# Side-chain swaps in a nanobody against a bacterial DUF433 protein

The target is a DUF433 domain-containing protein from bacteria.

Target sequence: MTQAAIKTLHPHIDARADYCGGHPIITGTKFPVHSVVNYVLRQGLSPEELVKEFSHLTLAQVYDALSYYYDHKEEIDRELDESTEDKLRAAKHI

Starting nanobody, numbered sequentially rather than by an antibody scheme: EVQLLESGGGLVQPGGSLRLSCAASGFFYGDSLLSWVRQAPGKGPEWVSGIFRFGSNAYYADSVKGRFTISRDNSKNTLYLQMNSLRAEDTAVYYCARFDFDYYNNYTEYRGQGTLVTVSS

Backbone model:
Amino acid sequence: MTQAAIKTLHPHIDARADYCGGHPIITGTKFPVHSVVNYVLRQGLSPEELVKEFSHLTLAQVYDALSYYYDHKEEIDRELDESTEDKLRAAKHI
Amino acid sequence: EVQLLESGGGLVQPGGSLRLSCAASGFFYGDSLLSWVRQAPGKGPEWVSGIFRFGSNAYYADSVKGRFTISRDNSKNTLYLQMNSLRAEDTAVYYCARFDFDYYNNYTEYRGQGTLVTVSS
Repeated sequence: MTQAAIKTLHPHIDARADYCGGHPIITGTKFPVHSVVNYVLRQGLSPEELVKEFSHLTLAQVYDALSYYYDHKEEIDRELDESTEDKLRAAKHI
Repeated sequence: EVQLLESGGGLVQPGGSLRLSCAASGFFYGDSLLSWVRQAPGKGPEWVSGIFRFGSNAYYADSVKGRFTISRDNSKNTLYLQMNSLRAEDTAVYYCARFDFDYYNNYTEYRGQGTLVTVSS
């Protein structure tokens, strides 16, 4: 057991600055926390519906991502806004 | 399968108004940007306006801000474009378009067959 193994409040979330552009993701995937927030809180899917659609995810992971969001709301809201702007930029440059 | 069918085009005088409709179908559990794209004869396509399927904000190209209004009715899977104060430069084929973004922000564009709007005296 290493002394560098620091536990977080969100065991299913990987928030390393040097991976996936520094965006928080579900551990073992590249599924961003902000995408969980978008599907569940903006589009209205239940966590159960989300895992049915993305069967590689678990309810524990989805609920941990939502918990992470409420602990890091300003950061994740900013990432959602940036993702939205990227989508609009792509559409404008067709 | 995604299907997009536009209607409401026609001939209108400068300063006039038209309302375009798009019947949309096909399911996607991603983030869909529902849009109007126009193409004038001999020109490249121009994105005009968009609204996310579940979003509250509407987005516009600078060339149409204040004159065009996009809206949707999710219960009828229908997208609308209200065009007011039309100008000759608005003459184009108007396409209903759908940009389906996955959770990595990769996208697929779907586009209908278009409806012709002619603004002429």

All structures and binding effects here come from computation, with nothing measured at the bench.

## Asn105Phe

The first variant puts phenylalanine in place of Asn105, a CDR3 residue that hydrogen-bonds to the target's Ser83 and rests against its Lys87. The modelled interaction gets weaker, so the starting design remains the parent sequence.

The nanobody shifts, and Phe105 only grazes target His34. A phenyl ring cannot replace the amide's hydrogen bond, which probably helps hold the loop in place.

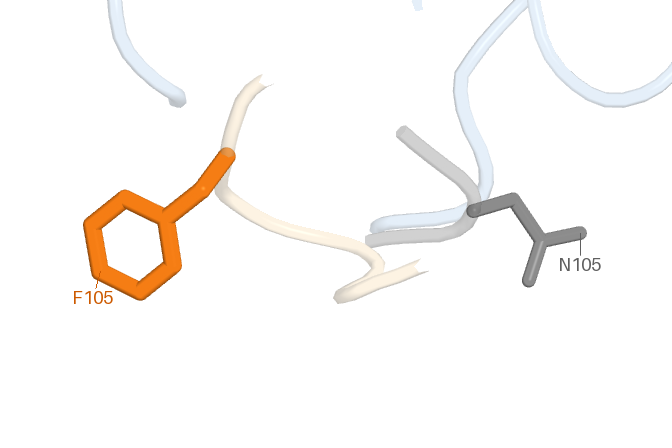
Asn105Phe with the old binder laid onto the new pose, the old side chain gray and the new one orange; target residues, blue in the close-ups, are too distant to draw here. These views use one predicted model apiece and draw its polar contacts as dashes; the description keeps to bonds found in a majority of the models.

## Asn105Gly

This swap removes the same side chain from its place beside target Ser83 and Lys87. Again the predicted interaction weakens, and asparagine stays.

The pose shifts, and Gly105 finds no lasting partner. Since both a large and a tiny replacement do poorly, the lost polar contact is a likelier cause than size alone.

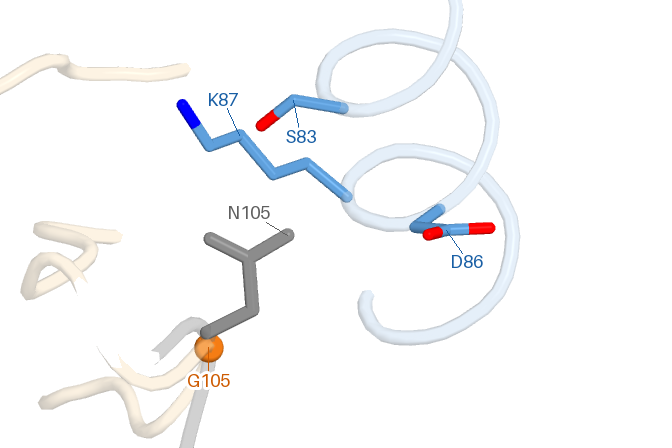
Asn105Gly beside target Ser83, Asp86 and Lys87.

## Gly30Ile and Phe54Arg

In the nanobody, Gly30 of CDR1 just brushes target Tyr39 and Gln43, while Phe54 of CDR2 lies against that glutamine. With isoleucine at 30 and arginine at 54, the modelled interaction gets stronger, and this variant becomes the parent sequence.

Ile30 now leans on target Tyr39, as does the nanobody's Tyr103, and Arg54 keeps the contact with target Gln43. Isoleucine plausibly covers an exposed aromatic surface, while arginine may suit a polar neighbour. The swaps come together, so neither can take the credit alone.

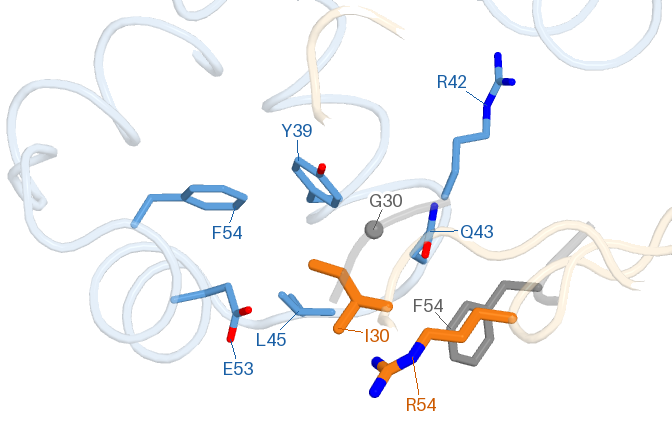
Gly30Ile and Phe54Arg with target Tyr39, Arg42, Gln43, Leu45, Glu53 and Phe54.

## Ile30Trp and Tyr107Trp

Tryptophan replaces both Ile30, which touches target Tyr39, and Tyr107 of CDR3, which covers target Ala90. The modelled interaction is essentially unchanged, and the parent sequence stands.

Trp30 reaches target Leu45 as well as Tyr39, and Trp107 still covers Ala90. Both sites seem to have room for a bigger ring without rewarding it, though opposing effects could be cancelling.

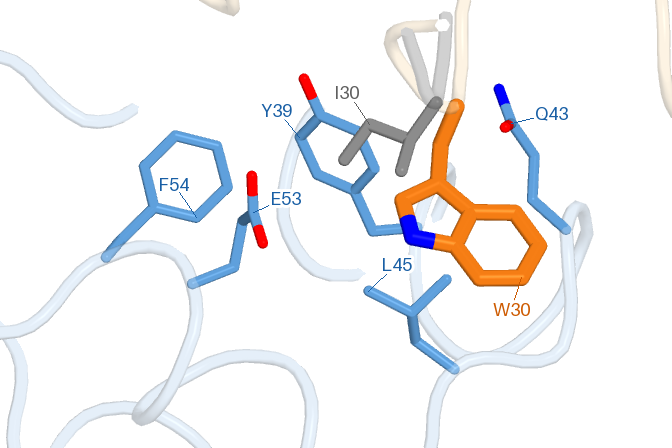
Ile30Trp among target Tyr39, Gln43, Leu45, Glu53 and Phe54.

## Tyr104Gly and Asn105Gly

Here neighbouring CDR3 residues both become glycine. Tyr104 lies along target Lys30 and hydrogen-bonds to its backbone, while Asn105 bonds to the side chain and backbone of target Ser83 and touches Lys87. The predicted interaction gets much weaker, and neither swap is kept.

The nanobody adopts a different pose, with Gly104 skimming target Cys20 and Gly21 and the Gly105 backbone bonding to target His34. Adjacent glycines remove side-chain contacts and add flexibility, and both probably hurt.

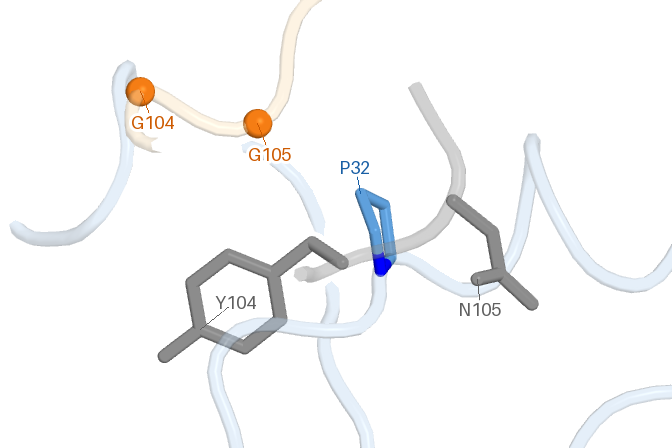
Tyr104Gly and Asn105Gly near target Pro32, with the old binder laid onto the new pose.

## Asp31Glu

Asp31 in CDR1 forms a salt bridge with target Lys87 and a hydrogen bond with target Gln43. Lengthening it to glutamate leaves the modelled interaction about where it was, so aspartate is retained.

Glu31 keeps both links and adds a hydrogen bond to target Asn38, while nanobody Ile30 picks up target Glu53 and Phe54. The negative charge may be what counts, since either acid reaches the lysine and the extra contacts bring no clear gain.

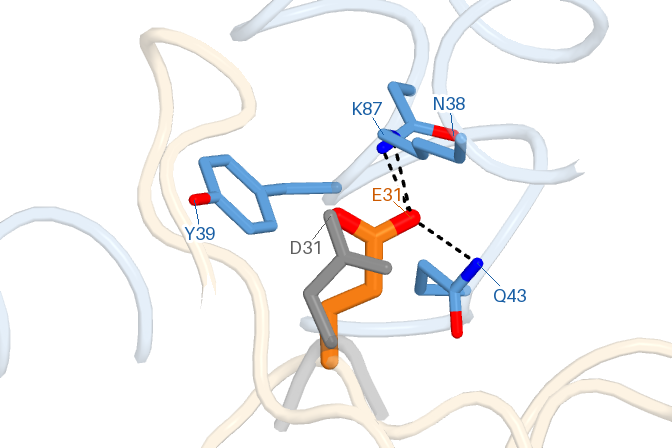
Asp31Glu with target Asn38, Tyr39, Gln43 and Lys87.

## Leu33Lys and Tyr104Phe

Leu33 of CDR1, which sits against target Leu88, becomes lysine. Tyr104, which touches target Lys30 and bonds to its backbone, becomes phenylalanine. The result is a far weaker modelled interaction, and the parent sequence is unchanged.

This variant cannot be placed reliably on the target, so there are no new contacts to read. A charge forced against a leucine is a reasonable suspect, but its effect cannot be separated from the loss of the tyrosine hydroxyl.

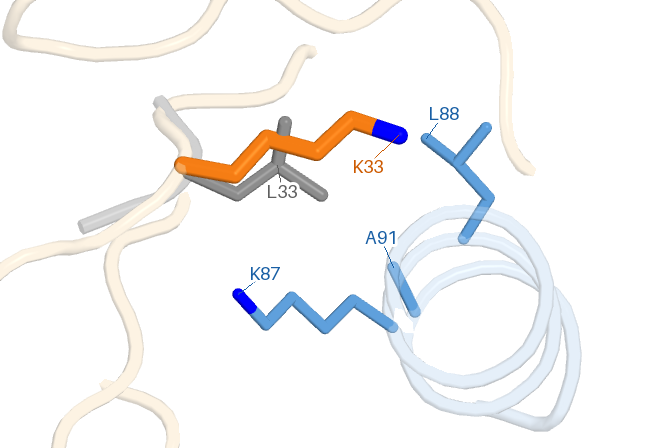
Leu33Lys, with the variant laid onto the earlier design's pose, beside target Lys87, Leu88 and Ala91.

## Asp102Val

Valine takes the place of Asp102, a CDR3 residue in only glancing contact with target Tyr39. The computed interaction gets weaker, and the swap is dropped.

Val102 makes no consistent contact. Nanobody Asp31 gains target Tyr39, but Tyr103 loses its backbone hydrogen bond to target Ser35 and its hold on target Tyr39 and Phe54. Asp102 may therefore shape the loop so that its neighbour can engage.

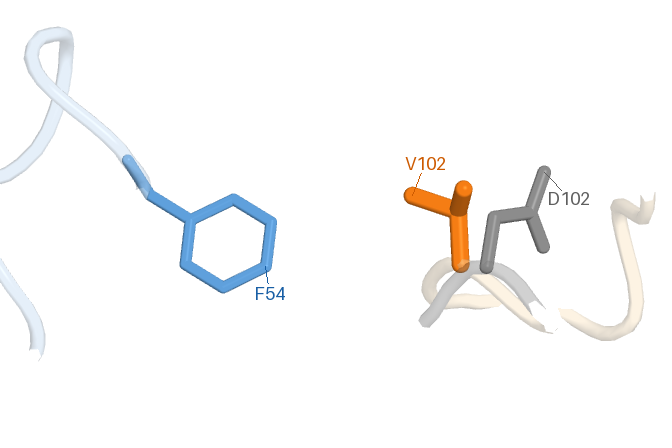
Asp102Val shown with target Phe54.

## Leu33Asn

This time Leu33, the partner of target Leu88, changes alone, to the similarly sized but polar asparagine. The modelled interaction weakens sharply, and leucine stays.

The pose slips, leaving Asn33 just within reach of target Gln43. Nanobody Arg53, Tyr59 and Asp62 find target Gln43, Glu85 and Arg89, respectively. However, Asp31 loses its salt bridge to target Lys87, Ile30 leaves target Tyr39, and Val37 leaves target Ile94. The leucine pair probably acts as a hydrophobic anchor, which would also fit the lysine variant.

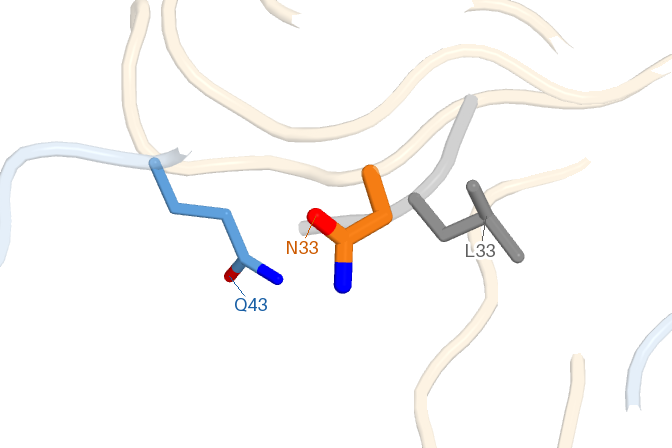
Leu33Asn near target Gln43, with the old binder laid onto the new pose.

## Tyr104Leu

Leucine replaces Tyr104, whose side chain runs along target Lys30 and which hydrogen-bonds to that residue's backbone. The predicted interaction gets stronger, and Leu104 joins the parent sequence.

The new side chain settles against target Pro32. The old hydrogen bond appears dispensable, and a compact aliphatic group may fit the proline ring better. That would be consistent with the glycine and phenylalanine variants, although each carries another swap.

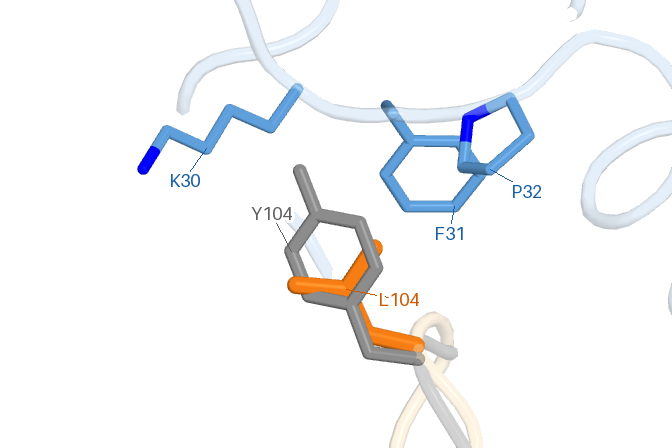
Tyr104Leu beside target Lys30, Phe31 and Pro32.

## Tyr103Thr

Tyr103 in CDR3 nestles among target Phe31, Pro32, Tyr39 and Phe54, with its backbone bonded to target Ser35. Swapping it for threonine makes the modelled interaction much weaker, so the parent sequence stands.

The nanobody sits differently, and Thr103 scarcely reaches target Lys30. This largely aromatic patch probably needs more nonpolar surface than a small, hydroxyl-bearing side chain offers.

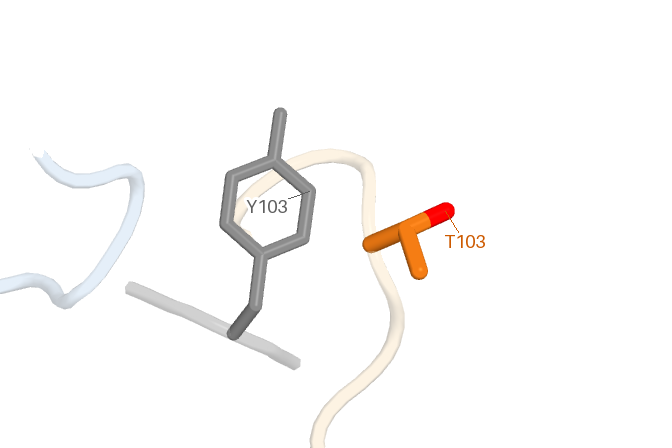
Tyr103Thr with the old binder laid onto the new pose and no target residue near enough to draw.

## Phe52Tyr and Tyr103Asn

Phe52 of CDR2, which contacts target Thr84 and Lys87, becomes tyrosine, while Tyr103 in the target's aromatic patch becomes asparagine. The predicted interaction is far weaker, and both swaps are discarded.

Much of the interface survives. Tyr52 keeps target Lys87 but loses Thr84. Asn103 loses target Pro32 yet retains Phe31, Tyr39, Phe54 and the bond to Ser35, and nanobody Leu104 gains target Lys30. These changes hardly explain so large a drop. Burying an amide among aromatic rings may be costly, but the new hydroxyl at 52 could also contribute.

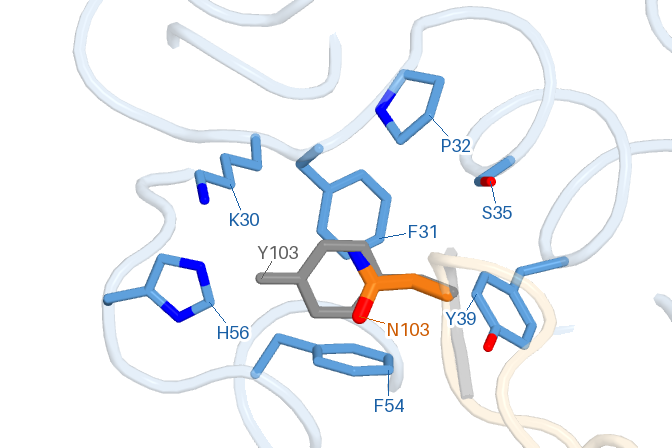
Tyr103Asn with nearby target residues including Phe31, Pro32, Ser35, Tyr39 and Phe54.

## Ile30Thr and Tyr59Ile

Threonine replaces Ile30, now touching target Tyr39 and Leu45, and isoleucine replaces Tyr59 of CDR2, which rests on target Leu88. The modelled interaction gets weaker, and neither is carried forward.

In the altered pose, Thr30 has no stable partner and Ile59 meets target Tyr39 and Gln43. Reduced hydrophobic cover at either original site could be responsible.

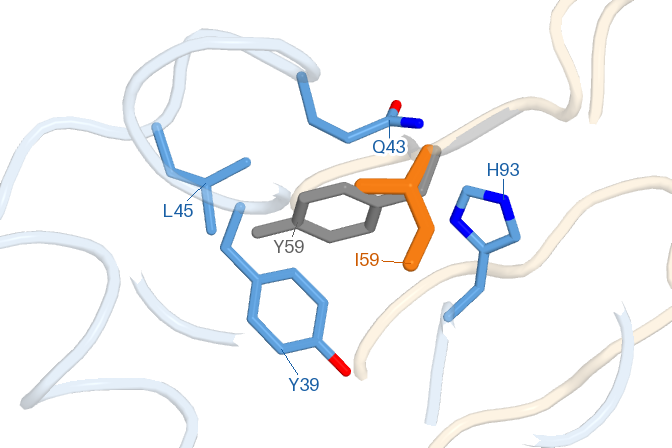
Tyr59Ile near target Tyr39, Gln43, Leu45 and His93, with the old binder laid onto the new pose.

## Tyr103Pro

Proline is next at position 103, where tyrosine contacts target Phe31, Pro32, Tyr39 and Phe54 and bonds through its backbone to Ser35. The computed interaction holds roughly steady, and the parent sequence keeps tyrosine.

Pro103 preserves all of these except target Pro32. Nanobody Ile30 also gains target Phe54, and Asp31 gains target Tyr39. An aromatic residue is evidently not required. Proline's nonpolar ring and restricted backbone may serve this patch in a way that threonine and asparagine do not.

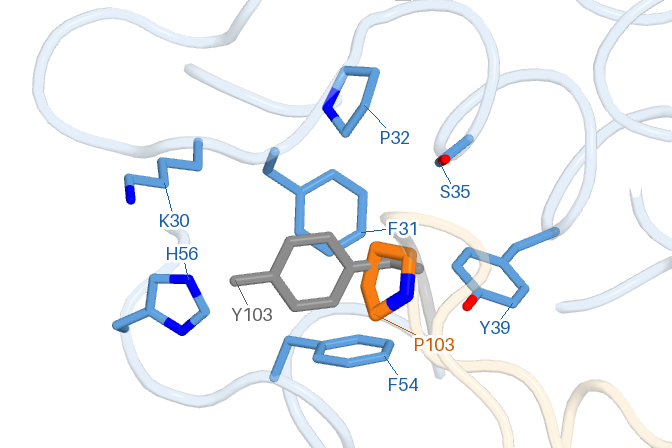
Tyr103Pro amid target Lys30, Phe31, Pro32, Ser35, Tyr39, Phe54 and His56.

## Gly55Glu

Gly55 in CDR2 has no regular contact with the target. Changing it to glutamate makes little difference to the modelled interaction, so glycine remains.

Glu55 does hydrogen-bond to target Gln43. That bond may simply repay the cost of displacing water and ordering a flexible side chain.

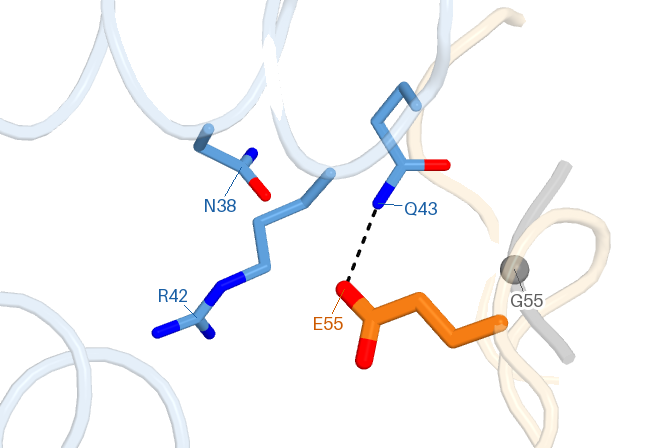
Gly55Glu beside target Asn38, Arg42 and Gln43.

## Tyr103Pro and Glu109Tyr

Proline again replaces Tyr103 in the target's aromatic patch, and tyrosine replaces Glu109, a CDR3 residue that only brushes target Ile94. The modelled interaction gets stronger, and both swaps enter the parent sequence.

Tyr109 lies against target Ile94, Pro103 makes the same contacts as in the proline-only variant, and Leu104 gains target Lys30. Because proline alone is about neutral in the same parent sequence, the gain points to Glu109Tyr, at least alongside Pro103. A ring is likely a better neighbour for isoleucine than a carboxylate is.

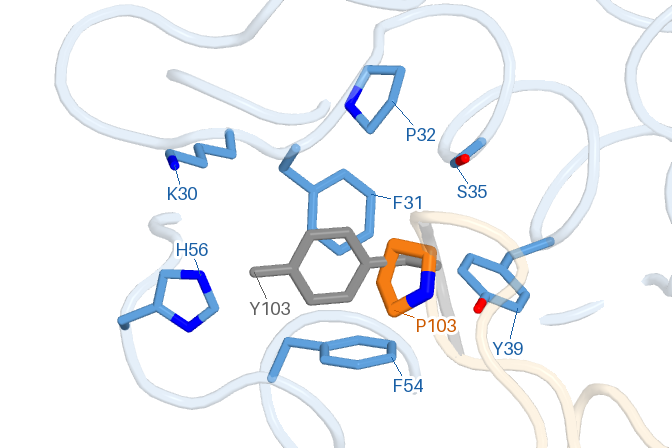
Tyr103Pro with surrounding target residues including Lys30, Phe31, Ser35, Tyr39 and Phe54.

## What the target wants from a binder

The best design overall carries Gly30Ile, Phe54Arg, Tyr103Pro, Tyr104Leu and Glu109Tyr. Its predicted interaction is much stronger than that of the starting nanobody, and its interface is modelled with confidence.

Final sequence: EVQLLESGGGLVQPGGSLRLSCAASGFFYIDSLLSWVRQAPGKGPEWVSGIFRRGSNAYYADSVKGRFTISRDNSKNTLYLQMNSLRAEDTAVYYCARFDFDPLNNYTYYRGQGTLVTVSS

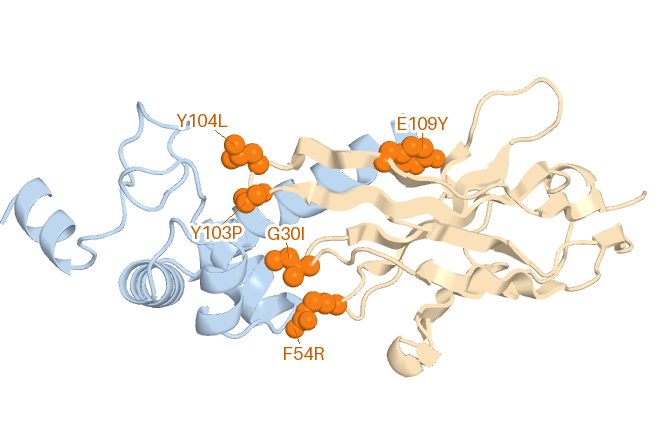
The whole final complex, with the target pale blue, the binder pale orange and the side chains that differ from the start as orange spheres.

The predictions favor hydrophobic cover over the target's C-terminal helix and tail. Nanobody Leu33, Trp47 and Tyr59 surround target Leu88, while Val37, Phe99 and Tyr109 meet target Ile94. Nanobody Phe52 and Phe101 lie against target Lys87, and Tyr107 covers target Ala90. The clearest evidence is for leucine at 33 and tyrosine at 109, as the others are either unchanged throughout or swapped only in pairs.

Around the target's aromatic patch, they favor tyrosine or proline at nanobody position 103, with its backbone bonded to target Ser35, and leucine at 104 against target Pro32. A hydrophobic residue at 30 facing target Tyr39 and arginine at 54 facing target Gln43 are supported as a pair.

The favored polar residues in the nanobody are an acid at 31 for target Lys87, asparagine at 105 for target Ser83, and aspartate at 102, probably for loop shape. The predictions argue against polar or charged residues at 33, small polar ones at 103, and glycine or phenylalanine at 105. Extra bulk or an additional hydrogen bond does not by itself promise stronger predicted binding.